The target was a MarR regulatory protein from Actinomycetes.

Target sequence: MGLVHDLRRVVVAVELHGGDFAARHGMHATDVRALIALLDRERAGQQATPGWLAAHLGISSASATALVDRMESAGLVERARHDTDRRKITIAVSGDARELGWSFFGPLIDGVLAVTREFSADELDTVRRFLGSVAHAVDRAAPGQES

Starting minibinder: SDDDDEEILARIGAALLFFFFFPEFLDEYLENNPDDEEERDIIEKLKEIMQNMKEFFERRYKRILSR

Modelled complex:
Amino acid sequence: MGLVHDLRRVVVAVELHGGDFAARHGMHATDVRALIALLDRERAGQQATPGWLAAHLGISSASATALVDRMESAGLVERARHDTDRRKITIAVSGDARELGWSFFGPLIDGVLAVTREFSADELDTVRRFLGSVAHAVDRAAPGQES
Amino acid sequence: SDDDDEEILARIGAALLFFFFFPEFLDEYLENNPDDEEERDIIEKLKEIMQNMKEFFERRYKRILSR
Repeated sequence: MGLVHDLRRVVVAVELHGGDFAARHGMHATDVRALIALLDRERAGQQATPGWLAAHLGISSASATALVDRMESAGLVERARHDTDRRKITIAVSGDARELGWSFFGPLIDGVLAVTREFSADELDTVRRFLGSVAHAVDRAAPGQES
Repeated sequence: SDDDDEEILARIGAALLFFFFFPEFLDEYLENNPDDEEERDIIEKLKEIMQNMKEFFERRYKRILSR
């Protein structure tokens, strides 16, 4: 009972912290989806075009253009030239936006790291296995097609 | 309704941004503190834990998006 409650409290706390970030910057859900997509694309070593972003988010080309315009005006993304075809435009998360995310989430990450140091590597491995096992159990219990 | 789903998706999405930055922050920490091998092992375990947590948030995001 206590363990499941504690896990839920952590999930809610992280969501509320994220919600504060989104609210402070006037971000819509679609803005956040776009930022995640662009960040993941960059980590994969790939460039994002407006067409890619539209397809990835499941929105029209016109909607993707409006989204990028709004995010660029807010300083969240930048347009640049494609590496191999300089006529093509790419979209990337701006350096300022990365720094903003880093500054906002860094203190929370520091706090988690500090707590983690109070545990041995073996204890942390037990926590890892528990969370992995719960995730697996949830996957097996989802025949309803709603998940 | 739609506004409630919008707010929930924004919150969960922003939580996923946290999980995006987590490993990058830890890697920079290790670069600035290279001499502690016990700390490195603990940080690698934490990265694995955070990946499992990220998966919980990804599932929650997908469920709400599909409603």

All structures and outcomes here were computed, and no affinity was measured.

Round 1 made R11N and A14G in the binder's first helix, where Arg11 lay against the target's Glu15 and Gly19, and Ala14 against its Gly18. The modelled interaction got much stronger, and both substitutions were kept. Asn11 retained the same partners, while Gly14 only grazed the target's Gly18, Val32 and Phe105. Smaller residues may have let the helices settle together, though neither could be credited alone.

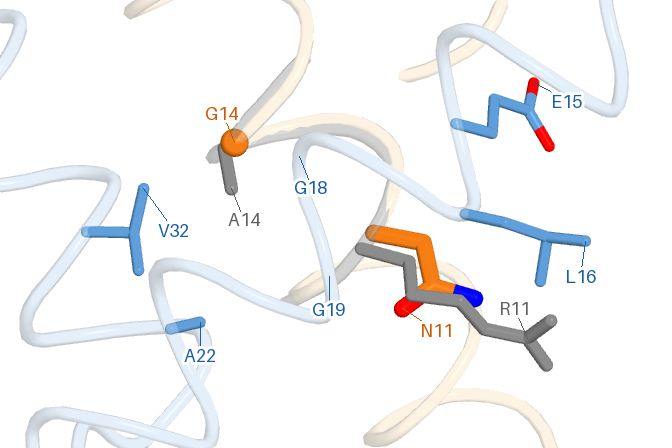
R11N and A14G near target Glu15, Gly18 and Gly19, with old side chains gray, new ones orange and target residues blue. Here and below, any dashes link polar atoms that lie close in one sampled model; the text counts only contacts that most of the models share.

Round 2 tried F18Y and E24L. Phe18 sat among the target's Phe105, Leu108 and Ile109, and Glu24 formed salt bridges with its Arg43 and Arg98. The pair was predicted to be severely damaging, and the binder could not be placed reliably. Burying a hydroxyl and removing a complementary charge were both plausible causes.

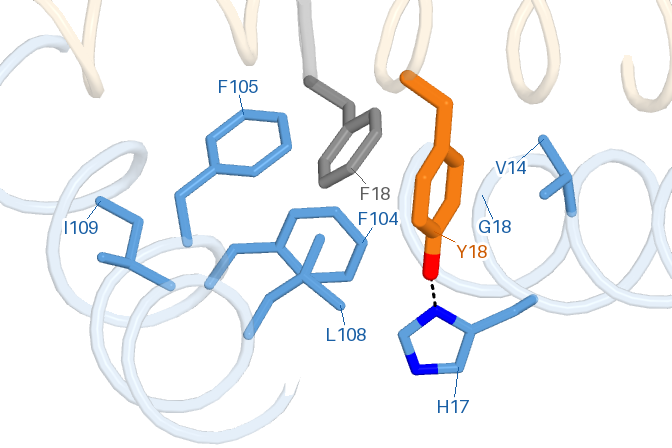
F18Y near target Phe105, Leu108 and Ile109.

Round 3 combined L17I with F18W, replacing Phe18 and the leucine that touched the target's Phe21, Val32, Ile36 and Phe105. Predicted affinity was far lower, again without a trustworthy binding position. The branched isoleucine or the larger indole may have fitted this hydrophobic surface poorly.

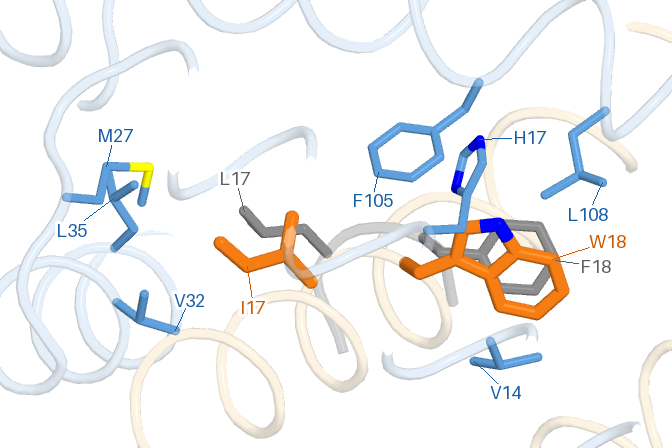
L17I and F18W near target Val32, Phe105 and Leu108.

In round 4, L26F replaced a leucine resting on the target's Leu113. This was computed to be unfavorable. The ring reached Ile109 as well, but the binder's Leu46 lost target Leu113 and its Phe56 lost target Val11, suggesting that the bulk disturbed the binder's second helix.

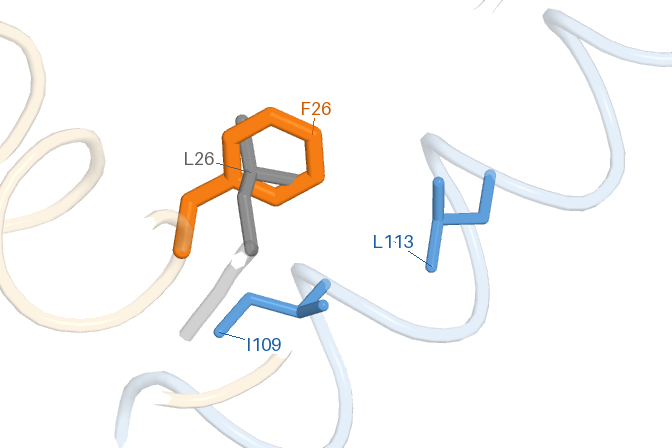
L26F by target Ile109 and Leu113, with the old binder overlaid on the new pose.

Round 5 made A10I, where the alanine touched the target's Ala29. The design was predicted to bind more tightly and became the running best. Ile10 met both His28 and Ala29 of the target, probably covering surface that a methyl group could not reach.

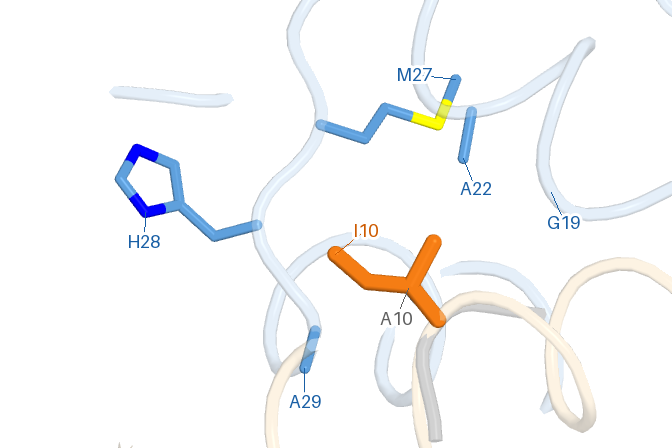
A10I beside target His28 and Ala29.

Round 6 tested I42K and E48V in the second helix. Ile42 contacted the target's Thr116 and Leu124, and Glu48 paired with its Arg128. The pair was predicted to be tolerated, without gain, and was not kept. Lys42 hydrogen bonded to the target's Phe119 backbone and still touched Leu124, while Val48 met Arg128 without a salt bridge. Gains and losses may have cancelled.

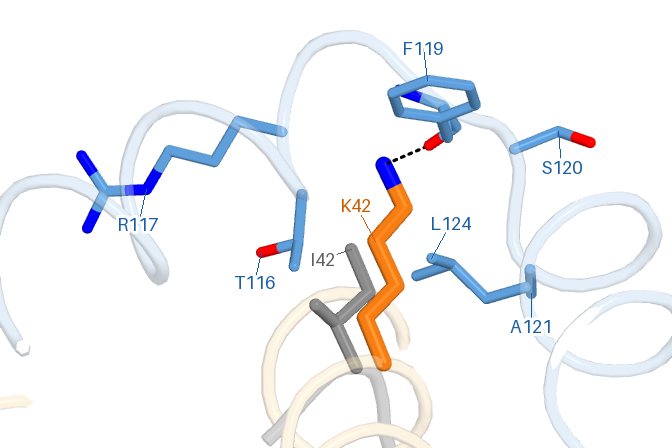
I42K near target Thr116, Phe119 and Leu124.

Round 7's A15G removed a methyl group lying against the target's Val14 and Glu15. Predicted affinity stayed about level, so alanine remained. Glycine made only faint contact there, which suggested that the methyl contributed little.

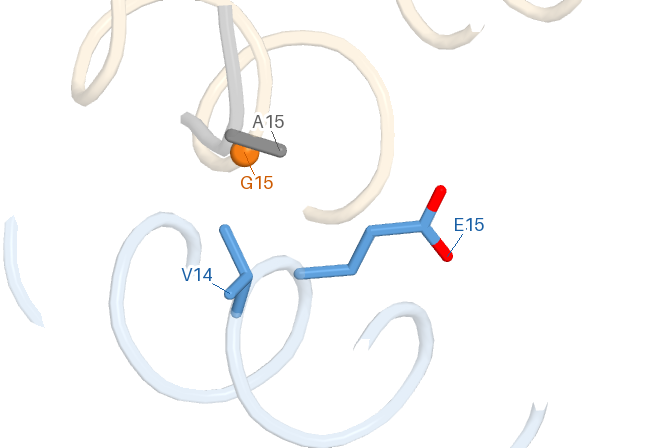
A15G beside target Val14 and Glu15.

Round 8 paired F18W with F25R. Phe18 now also touched the target's Val14, and Phe25 lay across its Trp102, Gly106, Ile109 and Asp110. The modelled interaction became far weaker. The binder shifted, and although Arg25 formed a salt bridge with target Asp110, Trp18 retained only Val14. Tryptophan had now appeared in two heavy losses, hinting that it was too large, though it was never tested alone.

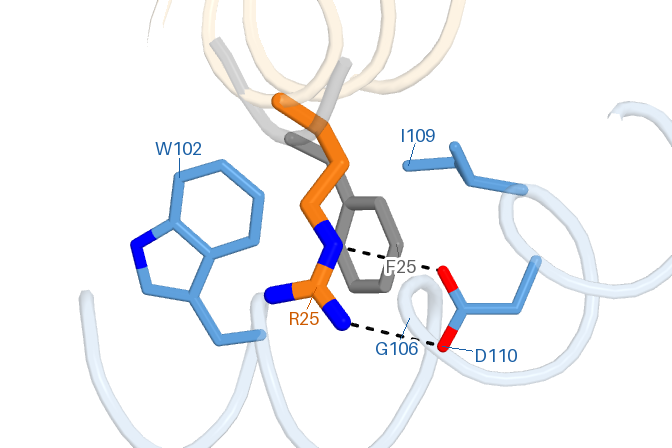
F25R near target Trp102, Ile109 and Asp110.

F22I, in round 9, replaced a ring touching the target's Ile109 and Val112. It was computed to be neutral and was not adopted. Ile22 held only Ile109, which the binder's Leu26 now also reached, so a smaller hydrophobe seemed sufficient.

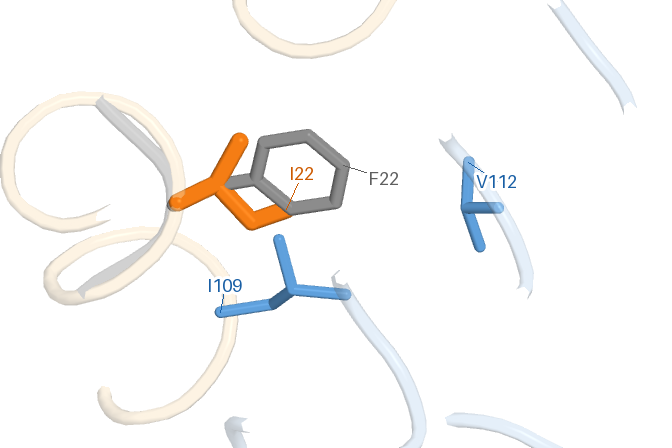
F22I beside target Ile109 and Val112.

Round 10 made F21Q, at a binder ring lying against the target's Gly101, Trp102 and Phe105. The result was predicted to bind much more weakly. Gln21 kept only Gly101, and a polar amide was probably a poor replacement for packing between aromatic rings.

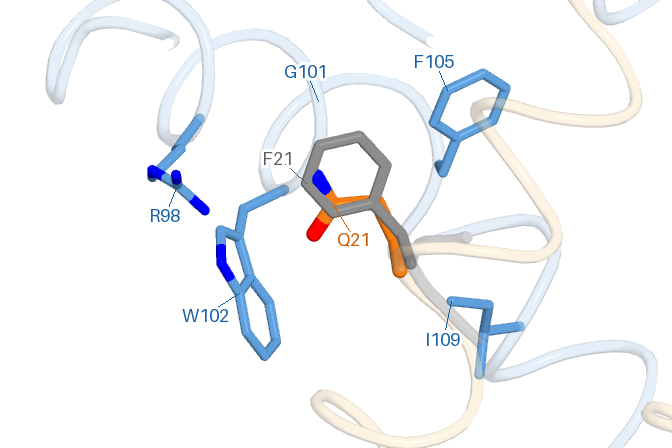
F21Q near target Gly101, Trp102 and Phe105.

Round 11 combined F18Y, at the ring among the target's Val14, Phe105, Leu108 and Ile109, with F57I, at one covering its Val11, Val14 and Glu15. This was computed to be highly unfavorable. Tyr18 kept its neighbors, whereas Ile57 had no lasting target contact. The lost packing at 57, a buried hydroxyl at 18, or both could have been responsible.

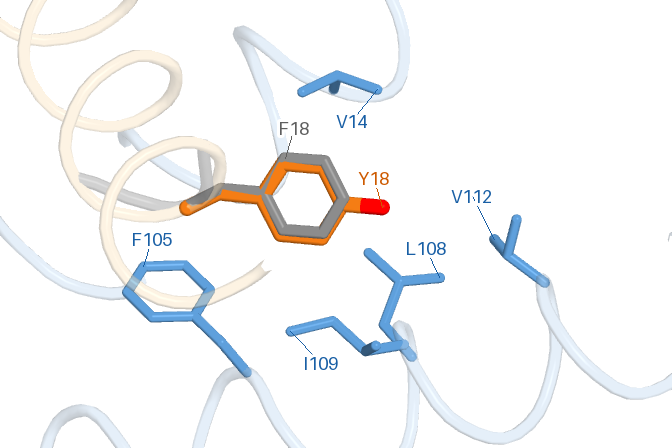
F18Y among target Val14, Phe105, Leu108 and Ile109.

Round 12 tried E24Y and R60N, replacing Glu24's salt bridges to the target's Arg43 and Arg98 and Arg60's to its Glu15. Predicted affinity was lower. The binder moved, with Tyr24 touching target Ile36, Leu39 and Arg43 and hydrogen bonding to Arg98, and Asn60 bonding to Asp139. These contacts apparently did not repay the lost charge pairs and the displacement.

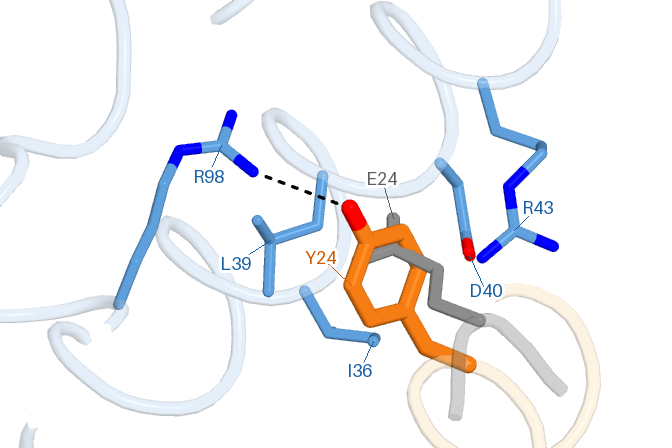
E24Y near target Ile36, Arg43 and Arg98, with the old binder overlaid on the new pose.

Round 13 made P23L and E28A. Pro23 only brushed the target's Arg43, and Glu28 rested on its Trp102. The pair was predicted to be advantageous and joined the running best. Leu23 lay firmly against Arg43, while Ala28 had no stable target contact. Added packing or a more regular helix without proline could explain the gain, but the substitutions were not separated.

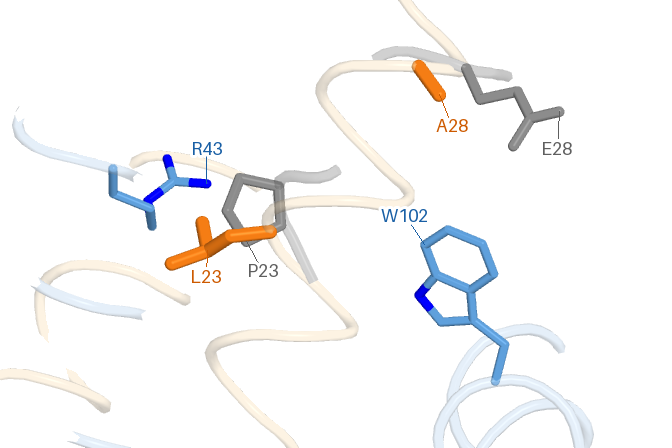
P23L and E28A near target Arg43 and Trp102.

Round 14's D3E changed an aspartate with no consistent target contact. The modelled interaction was essentially unchanged, and Asp3 stayed. Glutamate had the same charge and likewise found no partner.

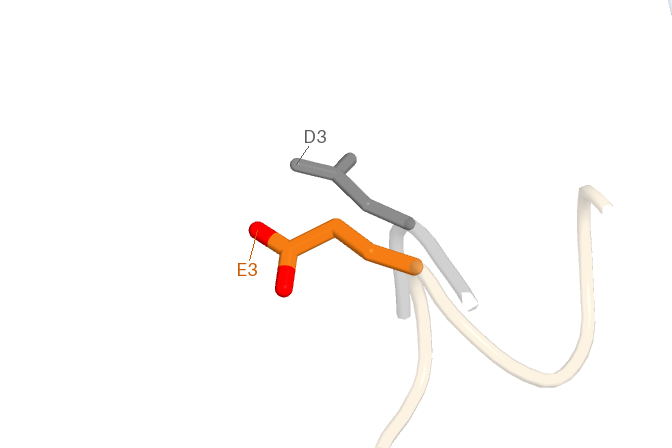
D3E, with no target residue close enough to draw.

Round 15 tested L17Q and F25K. Leu17 touched the target's Phe21, Val32, Leu35 and Ile36, and Phe25 now touched its Ile109 and Leu113. The design was predicted to bind more weakly. Gln17 lost Val32 and Leu35 while gaining Phe105, and Lys25 lost Leu113 but met Trp102 and paired with Asp110. As in round 8, that salt bridge did not rescue the design, perhaps because these surfaces suited nonpolar groups better.

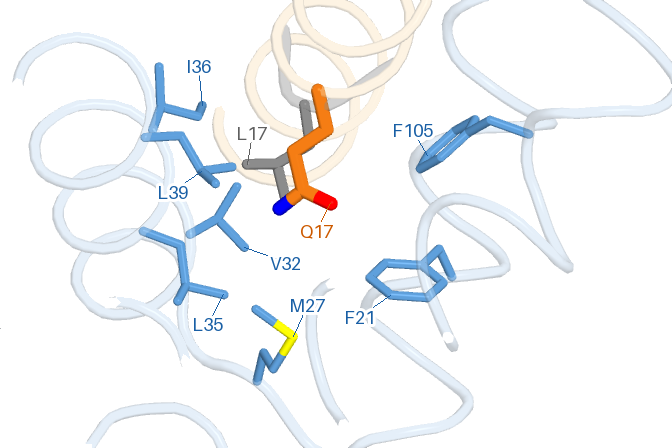
L17Q near target Phe21, Val32, Leu35 and Ile36.

Round 16 combined L23I and Y29F, where Leu23 rested on the target's Arg43 and Tyr29 hydrogen bonded to its Arg117. Predicted affinity hardly moved, and neither was retained. Ile23 only skimmed Arg43, and Phe29 lay against Arg117 without the bond, so neither original interaction looked essential.

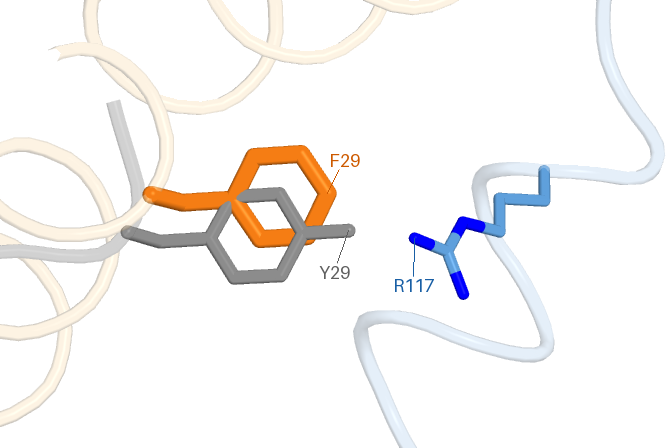
Y29F beside target Arg117.

Round 17 made F18M and N52D. Phe18 contacted the target's Val14, Phe105 and Leu108, while Asn52 grazed its Arg128 and Gly132. The pair was predicted to be tolerated, leaving the running best unchanged. Met18 kept Phe105 and Leu108, and Asp52 formed a salt bridge with Arg128. Flexible, nonpolar methionine may have fitted adequately, although the new bridge could have masked a cost.

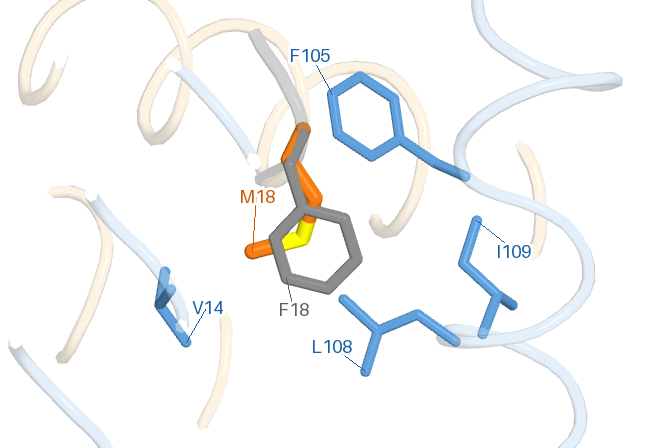
F18M among target Val14, Phe105 and Leu108.

The best design overall came from round 13 and carried A10I, R11N, A14G, P23L and E28A. It was predicted to bind much more tightly than the start, with a confidently modelled interface.

Final sequence: SDDDDEEILINIGGALLFFFFFLEFLDAYLENNPDDEEERDIIEKLKEIMQNMKEFFERRYKRILSR

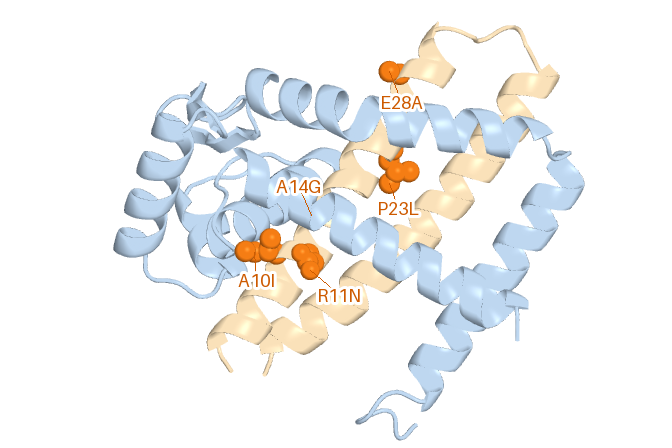
The final complex, with the target pale blue, the binder pale orange and side chains differing from the start as orange spheres.

The predictions favored a hydrophobic first helix spanning the target's Val14, Ile36, Trp102, Phe105 and Ile109. The clearest single-substitution evidence supported phenylalanine at binder position 21, isoleucine over alanine at 10, and leucine over phenylalanine at 26. Paired substitutions favored asparagine at 11 with glycine at 14, and leucine at 23 with alanine at 28. They also supported keeping Leu17, Phe25 and Phe57, with phenylalanine or possibly methionine at 18.

Around that core, the predictions favored keeping the binder's Glu24 opposite target Arg98 and its Arg60 opposite target Glu15, though neither was tested alone. Positions 3, 15, 22, 29, 42 and 48 accepted the alternatives tried. The choices to avoid were glutamine at 21, extra bulk at 26 and, on paired evidence only, tyrosine or tryptophan at 18, glutamine or isoleucine at 17, a positive charge at 25 and isoleucine at 57.